Side Chains at the Interface of a Nanobody and 8-oxo-dGTP Diphosphatase

The surface covered by this nanobody combined helix, strand and loops, with nonpolar patches among charged residues. It belonged to an 8-oxo-dGTP diphosphatase from Actinomycetota, possibly one domain of the full protein. All structures were computed, so every binding effect here is a prediction rather than a measurement.

Target sequence: MESVVAGVLLRAGREVLLARRSTTHAGFWEFPGGLVEPNELPEQAIIREFHEEFLVDVRVLRKVDFTYALSIERELHFFLLSAEHDPQVTHHSHDQIAWITEQSILPGDVLPADLAALPVIWQALVDVV

Starting binder sequence: QVQLQESGGGLVQPGGSLRLSCAASGDLSIIDLVGWYRQAPGHQRELVAVKTSGGLIYYTESVKGRFTISRDNARKMVYLQMNSLKPEDTAVYYCNAFRVLLRPGDDGFDRYWGQGTQVTVSS

Here is the predicted structure of the unmutated complex.
């Protein structure tokens, strides 16, 4: 069982970051992330992924109480994140970003795992802020 | 393969109610997410509601408290109960389903759409 991590980067106004994929499933929006590497903790993985993809150093606030089976070999875990600086689009795996709130119309099609996570994520924000 | 067909649309007065139905041909029990989208003329298709196989539900803000999504796997049906309808709810409503492809080394999915049913709310 491989762990995949996704980050819910939070900023003022209860906004969270979605990013549009430009590679596999191009055009779909997601909470960004990636695979946990060998000898890496899940929290280390999401910090590394955000540094690589968005040139931003994030802090893990807590794990979201939600897991999604991507396949028989992979599970997706979500982490609430904060940062001191805005992310930058590097155009490696994502070509757009959008900040959304619970009241937002979604910026486009969202991947199934991330759609399924939204209700739990919005509830988790109530608990933090 | 799953095929979806919507029904239950129509013309209704503001404040009225409609119940949309979505019949699936195939095994709806292996579908991870079911949902309803809508598209008004000149607008992009937008998510209205989604329900997971685990029972979690998301509604877009403009419909919370007025719309209810439900799913009946035995009858292969997905429903959208729409109450307190407003003119801005006027759109073609599409049923949607996602199937996660659970194969070794594959994290893909299949997405299925119905052909749509028109809902018109006019004063």
């Amino acid at each position: 069982m491989e762990s995949v991590v996704a980050g819910v980067l939070l900023r003022a106004g209860r906004e969270v970051l979605l990013a549009r994929r430009s590679t596999t499933h191009a055009g779909f929006w997601e909470f960004p992330g990636g695979l946990v590497e060998p000898n890496e903790l899940p929290e280390q993985a999401i910090i590394r992924e955000f540094h690589e993809e968005f040139l931003v150093d994030v802090r893990v606030l807590r794990k979201v109480d939600f897991t999604y089976a991507l396949s028989i070999e992979r599970e997706l875990h979500f982490f609430l994140l904060s940062a001191e600086h805005d992310p930058q689009v590097t155009h490696h795996s994502h070509d757009q970003i959008a900040w959304i709130t619970e009241q937002s119309i979604l910026p486009g099609d969202v991947l199934p795992a991330d759609l399924a996570a939204l209700p739990v994520i919005w509830q988790a924000l109530v608990d933090v802020v | 393969q799953v095929q979806l067909q919507e029904s239950g649309g129509g013309l209704v007065q503001p404040g009225g109610s409609l119940r949309l139905s979505c019949a699936a041909s195939g095994d709806l029990s292996i579908i991870d997410l079911v949902g309803w989208y809508r598209q008004a003329p000149g607008h992009q298709r937008e998510l209205v509601a989604v329900k997971t196989s685990g029972g979690l539900i998301y509604y877009t803000e403009s419909v919370k408290g007025r719309f209810t999504i439900s799913r009946d796997n035995a009858r292969k049906m997905v429903y959208l109960q729409m109450n307190s309808l407003k003119p801005e709810d006027t759109a073609v409503y599409y049923c949607n389903a996602f199937r996660v492809l659970l194969r070794p080394g594959d994290d893909g999915f299949d997405r299925y759409w119905g052909q749509g049913t028109q809902v018109t709310v006019s004063s």

Numbering runs sequentially along each chain and follows no antibody scheme. The binder's CDR1 and CDR2 loops lay mainly against the target helix around Ala116, its framework met target Glu102 to Leu106, and CDR3 reached from target Phe28 to Arg74. Each candidate was made from and compared with the current lead, initially this starting design.

1. The first candidate combined Ile57Met in CDR2 with Pro104Asn and Arg111Asp in CDR3. Ile57 had grazed target Pro119 and Pro104 target Glu73, while Arg111 had rested on target Phe28 and formed a salt bridge with target Asp109. The model said the combination greatly weakened the interface, and it was dropped. No reliable placement emerged. An acid facing Asp109 may have been repelled, but no substitution was tested alone.

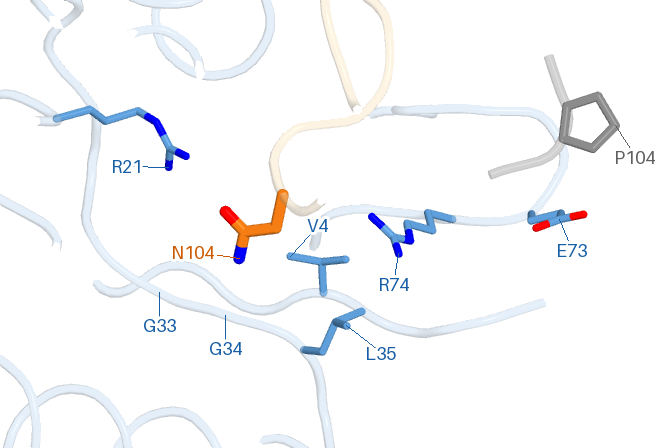
Pro104Asn laid onto the earlier pose near target Glu73 and Arg74, with the old side chain gray, the new one orange and target residues blue. Here and below, any dashes link polar atoms that lie close in one sampled model; the description keeps to bonds found in a majority of the models.

2. Ile57Thr came with Gly105Trp and Asp107Tyr in CDR3. Ile57 and Gly105 had only brushed target Pro119 and Glu73, respectively; Asp107 had contacted target Leu70 and paired with target Arg74. With these substitutions, the complex was predicted to form far more readily, and the candidate became the current lead. Thr57 still brushed Pro119. Trp105 lay against target Glu2, Glu73 and Arg74, with backbone hydrogen bonds to Ser71 and Arg74. Tyr107 settled on target Leu70 and Leu111 and made hydrogen bonds involving backbone with His25 and Ala113. Binder residues 103 and 104 also gained backbone bonds to target Ser71 through Glu73. The rings probably filled unused space and steadied the loop, though this comparison could not divide the credit.

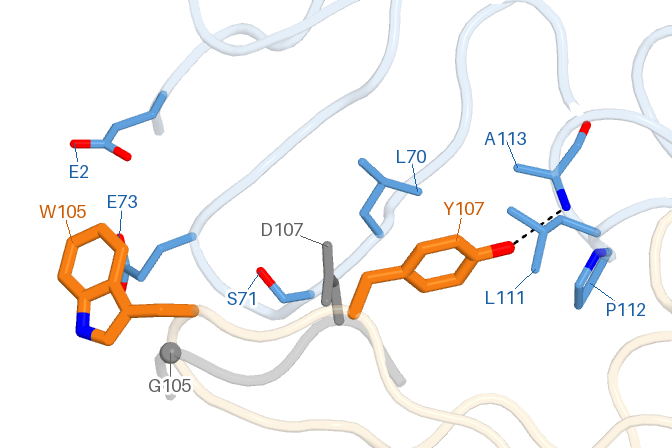
Asp107Tyr and Gly105Trp with target Glu2, Leu70, Ser71, Glu73, Leu111 and Ala113.

3. Phe109Asn replaced a CDR3 ring nestled among target His25, Phe28, Leu111 and Pro112. This variant was predicted to be much less able to bind and was discarded. It could not be positioned with confidence. A small polar amide was presumably a poor filling for this largely nonpolar site.

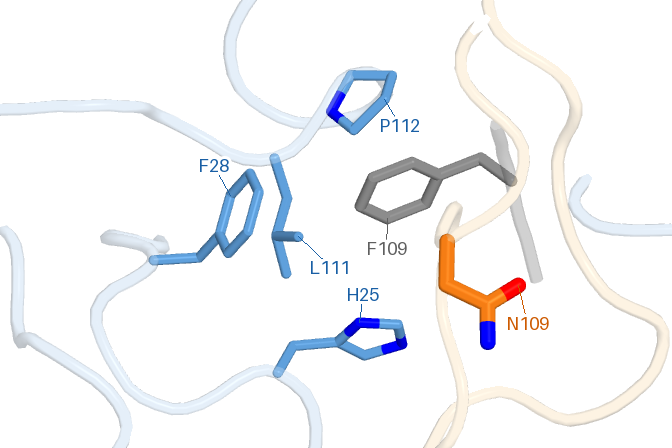
Phe109Asn with target His25, Phe28, Leu111 and Pro112.

4. Tyr107Asp restored the starting residue in place of the tyrosine that touched target His25, Leu70, Leu111 and Ala113. The model indicated a much weaker interface, so Tyr107 stayed. Asp107 recovered the salt bridge to target Arg74 but lost the tyrosine's contacts, and binder Glu46, Tyr58 and Arg103 each lost one too. In this background, the ring's packing and hydrogen bonds evidently outweighed an ion pair.

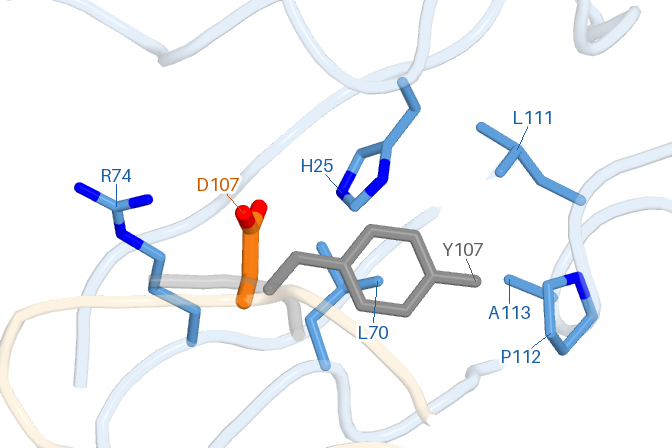
Tyr107Asp with target His25, Leu70, Arg74, Leu111 and Ala113.

5. Tyr107Ile put a branched aliphatic chain where the ring had met target Leu70 and Leu111. The complex was expected to form far less readily, and the current lead stood. No dependable pose was found. Nonpolar character alone seemed insufficient, since isoleucine lacks both tyrosine's reach and its hydroxyl.

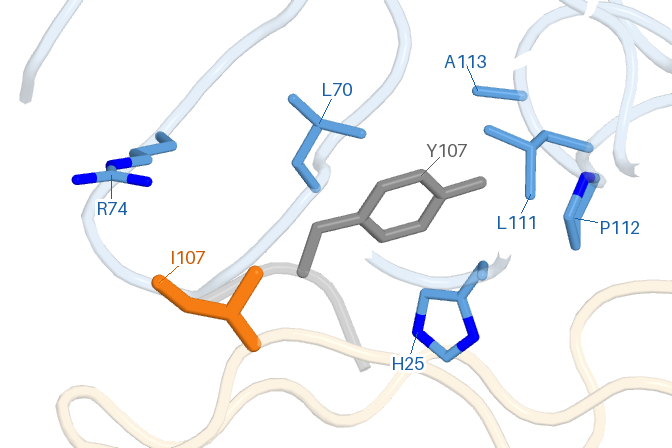
Tyr107Ile with target His25, Leu70, Leu111 and Ala113.

6. Leu56Tyr enlarged a CDR2 residue that had leaned on target Phe66. The variant was predicted to leave the binder much less able to bind, and was rejected. Tyr56 lay on target Pro119 instead, and binder Tyr58 lost target Trp122. The ring apparently did not fit leucine's place and disturbed nearby packing.

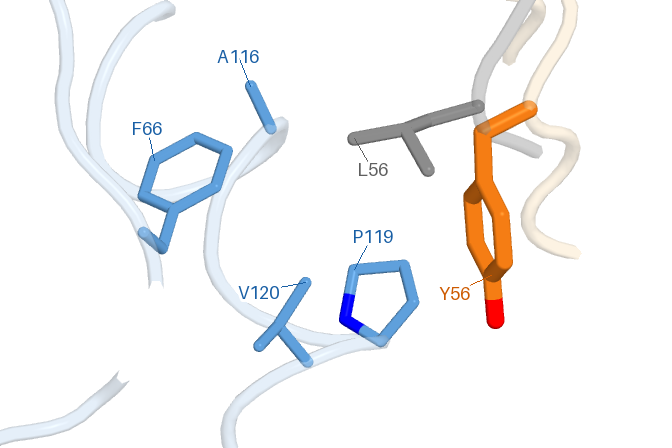
Leu56Tyr with target Phe66, Ala116, Pro119 and Val120.

7. Leu101Val shortened a CDR3 residue with no consistent target contact. The model said it weakened the interface, and it was not kept. Val101 made no lasting contact either. Binder Thr52 lost target Ala116, and Tyr58 traded target Pro119 and Trp122 for Leu106, while binder Val100 gained target Pro112. The effect was presumably indirect, perhaps through the shape of the loop.

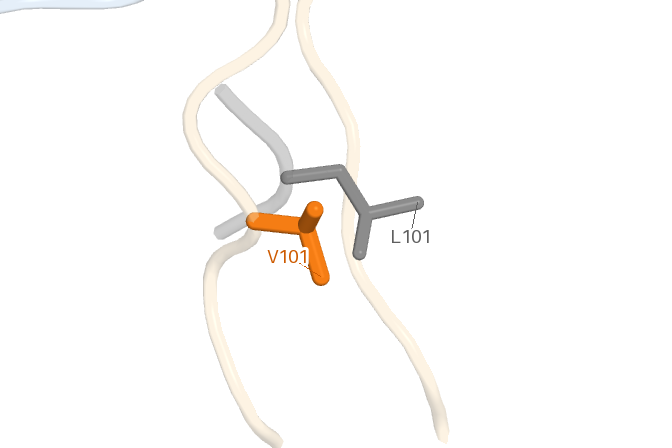
Leu101Val, with no target residue close enough to be drawn.

8. Arg103Asp reversed the charge of a CDR3 residue whose backbone had hydrogen-bonded to that of target Ile72. The complex was predicted to form more readily, and this candidate became the current lead. Asp103 kept that bond and added a backbone bond to target Ser71. Binder Tyr107 gained target Pro112, while Trp105 lost its bond to target Ser71 and its packing on Arg74. The loop may have seated better, but the contacts did not explain a preference for negative charge.

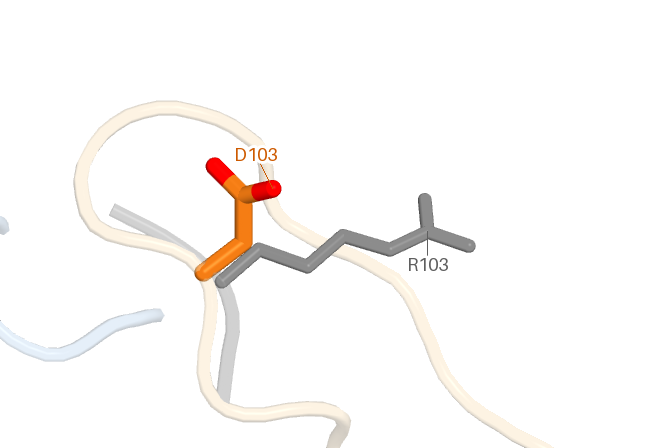
Arg103Asp, with no target residue near enough to appear.

9. Phe98Tyr added a hydroxyl to a CDR3 ring resting on target Pro112 and Leu115. The variant was predicted to be about as able to bind, and the current lead was retained. Tyr98 kept Pro112 but lost Leu115. Binder Trp105 regained contacts, Tyr107 traded target Pro112 for Leu111, and Asp103 and Arg111 each lost a contact. These changes seemed to cancel.

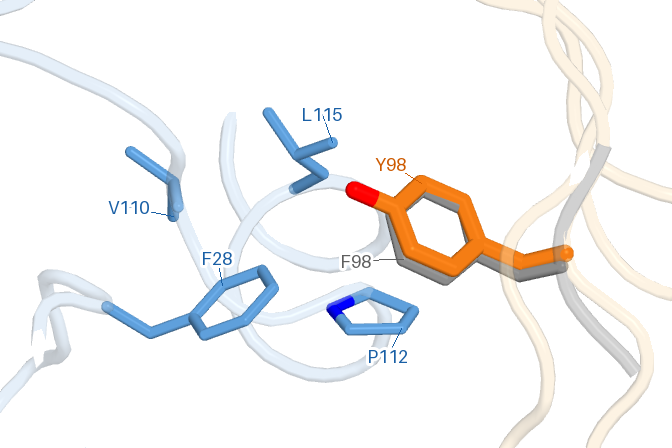
Phe98Tyr with target Phe28, Val110, Pro112 and Leu115.

10. Asp103Tyr, Trp105Asp and Tyr107Phe came together. Asp103 had made backbone bonds with target Ser71 and Ile72, and Trp105 with Arg74; Tyr107 had engaged target His25, Leu70, Pro112 and Ala113. The modelled interface was far weaker, and the set was dropped. Tyr103 and Asp105 kept the bonds to Ile72 and Arg74. Phe107 lay against His25 and Leu70 without hydrogen bonds. The missing hydroxyl may have mattered, as may the loss of tryptophan's bulk, but neither was isolated.

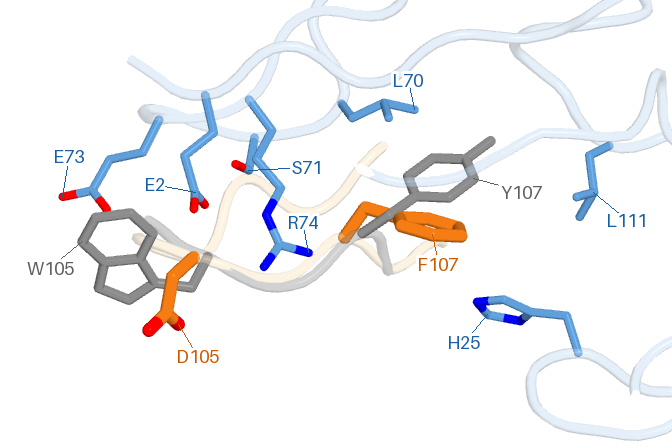
Tyr107Phe and Trp105Asp with target His25, Leu70, Glu73 and Arg74.

11. Leu33Trp in CDR1 accompanied Thr52Ile in CDR2 and Tyr107Val. Leu33 had covered target Pro112, Leu115 and Ala116, Thr52 had touched Ala116, and Tyr107 had spanned target Leu70 and Pro112. The complex was expected to form much less readily, so none was carried forward. The binder had no trustworthy placement. Crowding at the helix was possible, but losing Tyr107 might alone have sufficed.

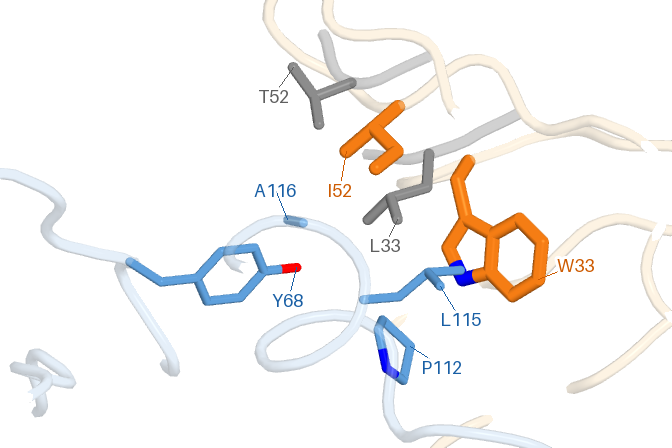
Leu33Trp and Thr52Ile with target Tyr68, Pro112, Leu115 and Ala116.

12. Pro104Tyr replaced a proline with a backbone hydrogen bond to target Ser71. The variant was predicted to be far less able to bind, and Pro104 stayed. Tyr104 only skimmed target Ser71 and Ile72, and binder Asp103 lost its bond to Ile72, although Leu102 gained packing on Ser71. Proline's rigidity had probably held the loop in register for backbone bonding.

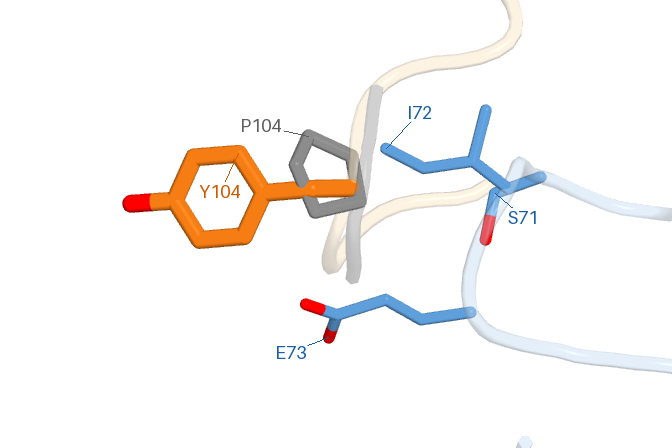
Pro104Tyr with target Ser71, Ile72 and Glu73.

13. Asp32Asn neutralized a CDR1 residue in faint contact with target Tyr68. The model said this weakened the interface, and it was set aside. Asn32 touched Tyr68 just as lightly, and binder Arg111 gained contact with target Phe28. These contacts did not account for the decline.

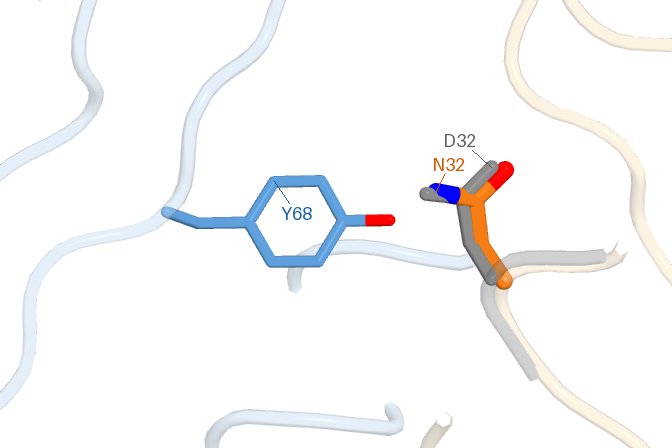
Asp32Asn beside target Tyr68.

14. Leu56Met exchanged the leucine against target Phe66 for an unbranched chain. The complex was predicted to form far less readily, leaving the current lead unchanged. No firm pose emerged. Taken with the tyrosine result, this suggested that the site favored leucine's compact, branched shape.

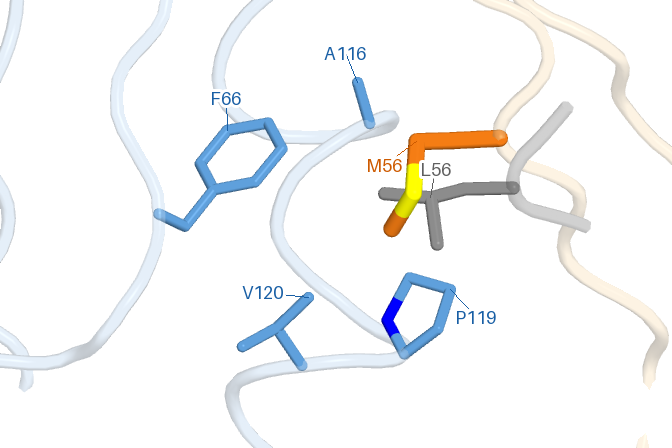
Leu56Met with target Phe66, Ala116, Pro119 and Val120.

15. Tyr107Asp was tried again, now alongside Asp103, replacing the residue that contacted target His25, Leu70, Pro112 and Ala113. The variant was predicted to be much less able to bind and was not adopted. This time it could not be placed reliably. Aspartate again seemed unable to stand in for the ring and its hydroxyl.

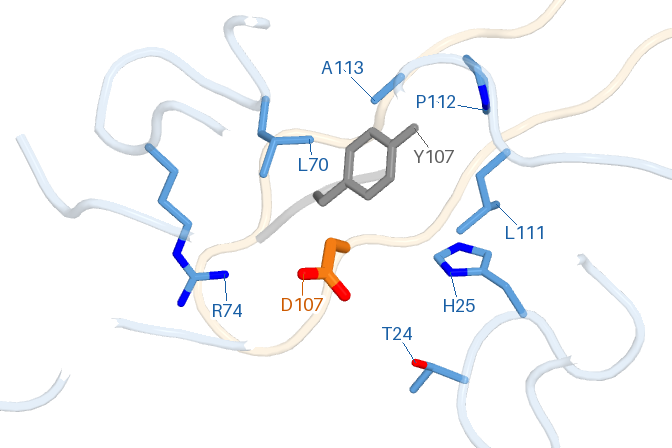
Tyr107Asp with target His25, Leu70, Arg74, Pro112 and Ala113.

16. Leu56Met was combined with Thr57Ser and, in CDR3, Leu102Ile. Leu56 had rested on target Phe66, while Thr57 and Leu102 had grazed target Pro119 and Ile72, respectively. The model indicated a greatly weakened interface, and the candidate was rejected. Its position remained uncertain. Leu56Met alone had behaved similarly, so little could be inferred about its companions.

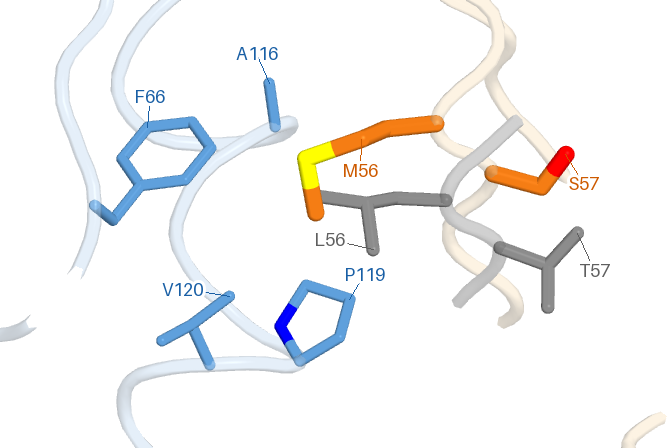
Leu56Met and Thr57Ser with target Phe66, Ala116, Pro119 and Val120.

17. Phe109Val put a small nonpolar side chain in place of the ring among target His25, Phe28, Leu111 and Pro112. The complex was expected to form far less readily, and Phe109 stayed. No convincing pose resulted. Since valine fared as poorly as asparagine, the site probably needed the ring's size and flat face.

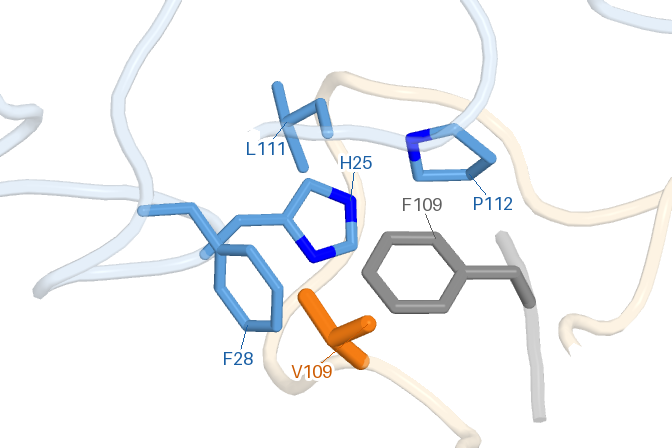
Phe109Val laid onto the earlier pose with target His25, Phe28, Leu111 and Pro112.

The best design overall was candidate 8, carrying Ile57Thr, Arg103Asp, Gly105Trp and Asp107Tyr. It was predicted to bind far better than the starting design, with a confidently modelled interface.

Final binder sequence: QVQLQESGGGLVQPGGSLRLSCAASGDLSIIDLVGWYRQAPGHQRELVAVKTSGGLTYYTESVKGRFTISRDNARKMVYLQMNSLKPEDTAVYYCNAFRVLLDPWDYGFDRYWGQGTQVTVSS

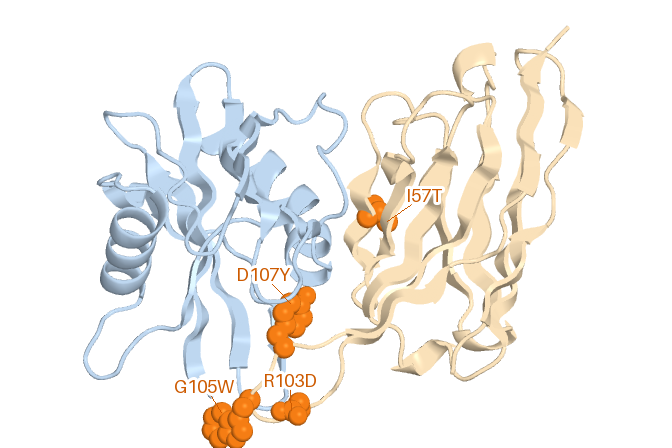
The whole final complex, with the target pale blue, the binder pale orange and side chains that differ from the start as orange spheres.

For this target, the predictions favored two aromatic anchors in CDR3: Phe109 among target His25, Phe28, Leu111 and Pro112, and Tyr107 on target Leu70 and Pro112, with hydrogen bonds to His25 and Ala113. They also favored Asp103 and a rigid Pro104 making backbone bonds along target Ser71 and Ile72, and a compact Leu56 against target Phe66. Binder position 98 accepted phenylalanine or tyrosine.

Binder Leu33, Thr52 and Tyr58 covered the target helix, Trp105 bonded to target Arg74, and Lys64 and Arg111 paired with target Glu102 and Asp109, although none was varied alone. The predictions argued against smaller, nonaromatic residues at binder positions 107 and 109, even one offering a salt bridge, and against tyrosine or methionine at 56. They also counselled caution at binder Leu101 and Asp32, where conservative substitutions were costly despite little direct contact.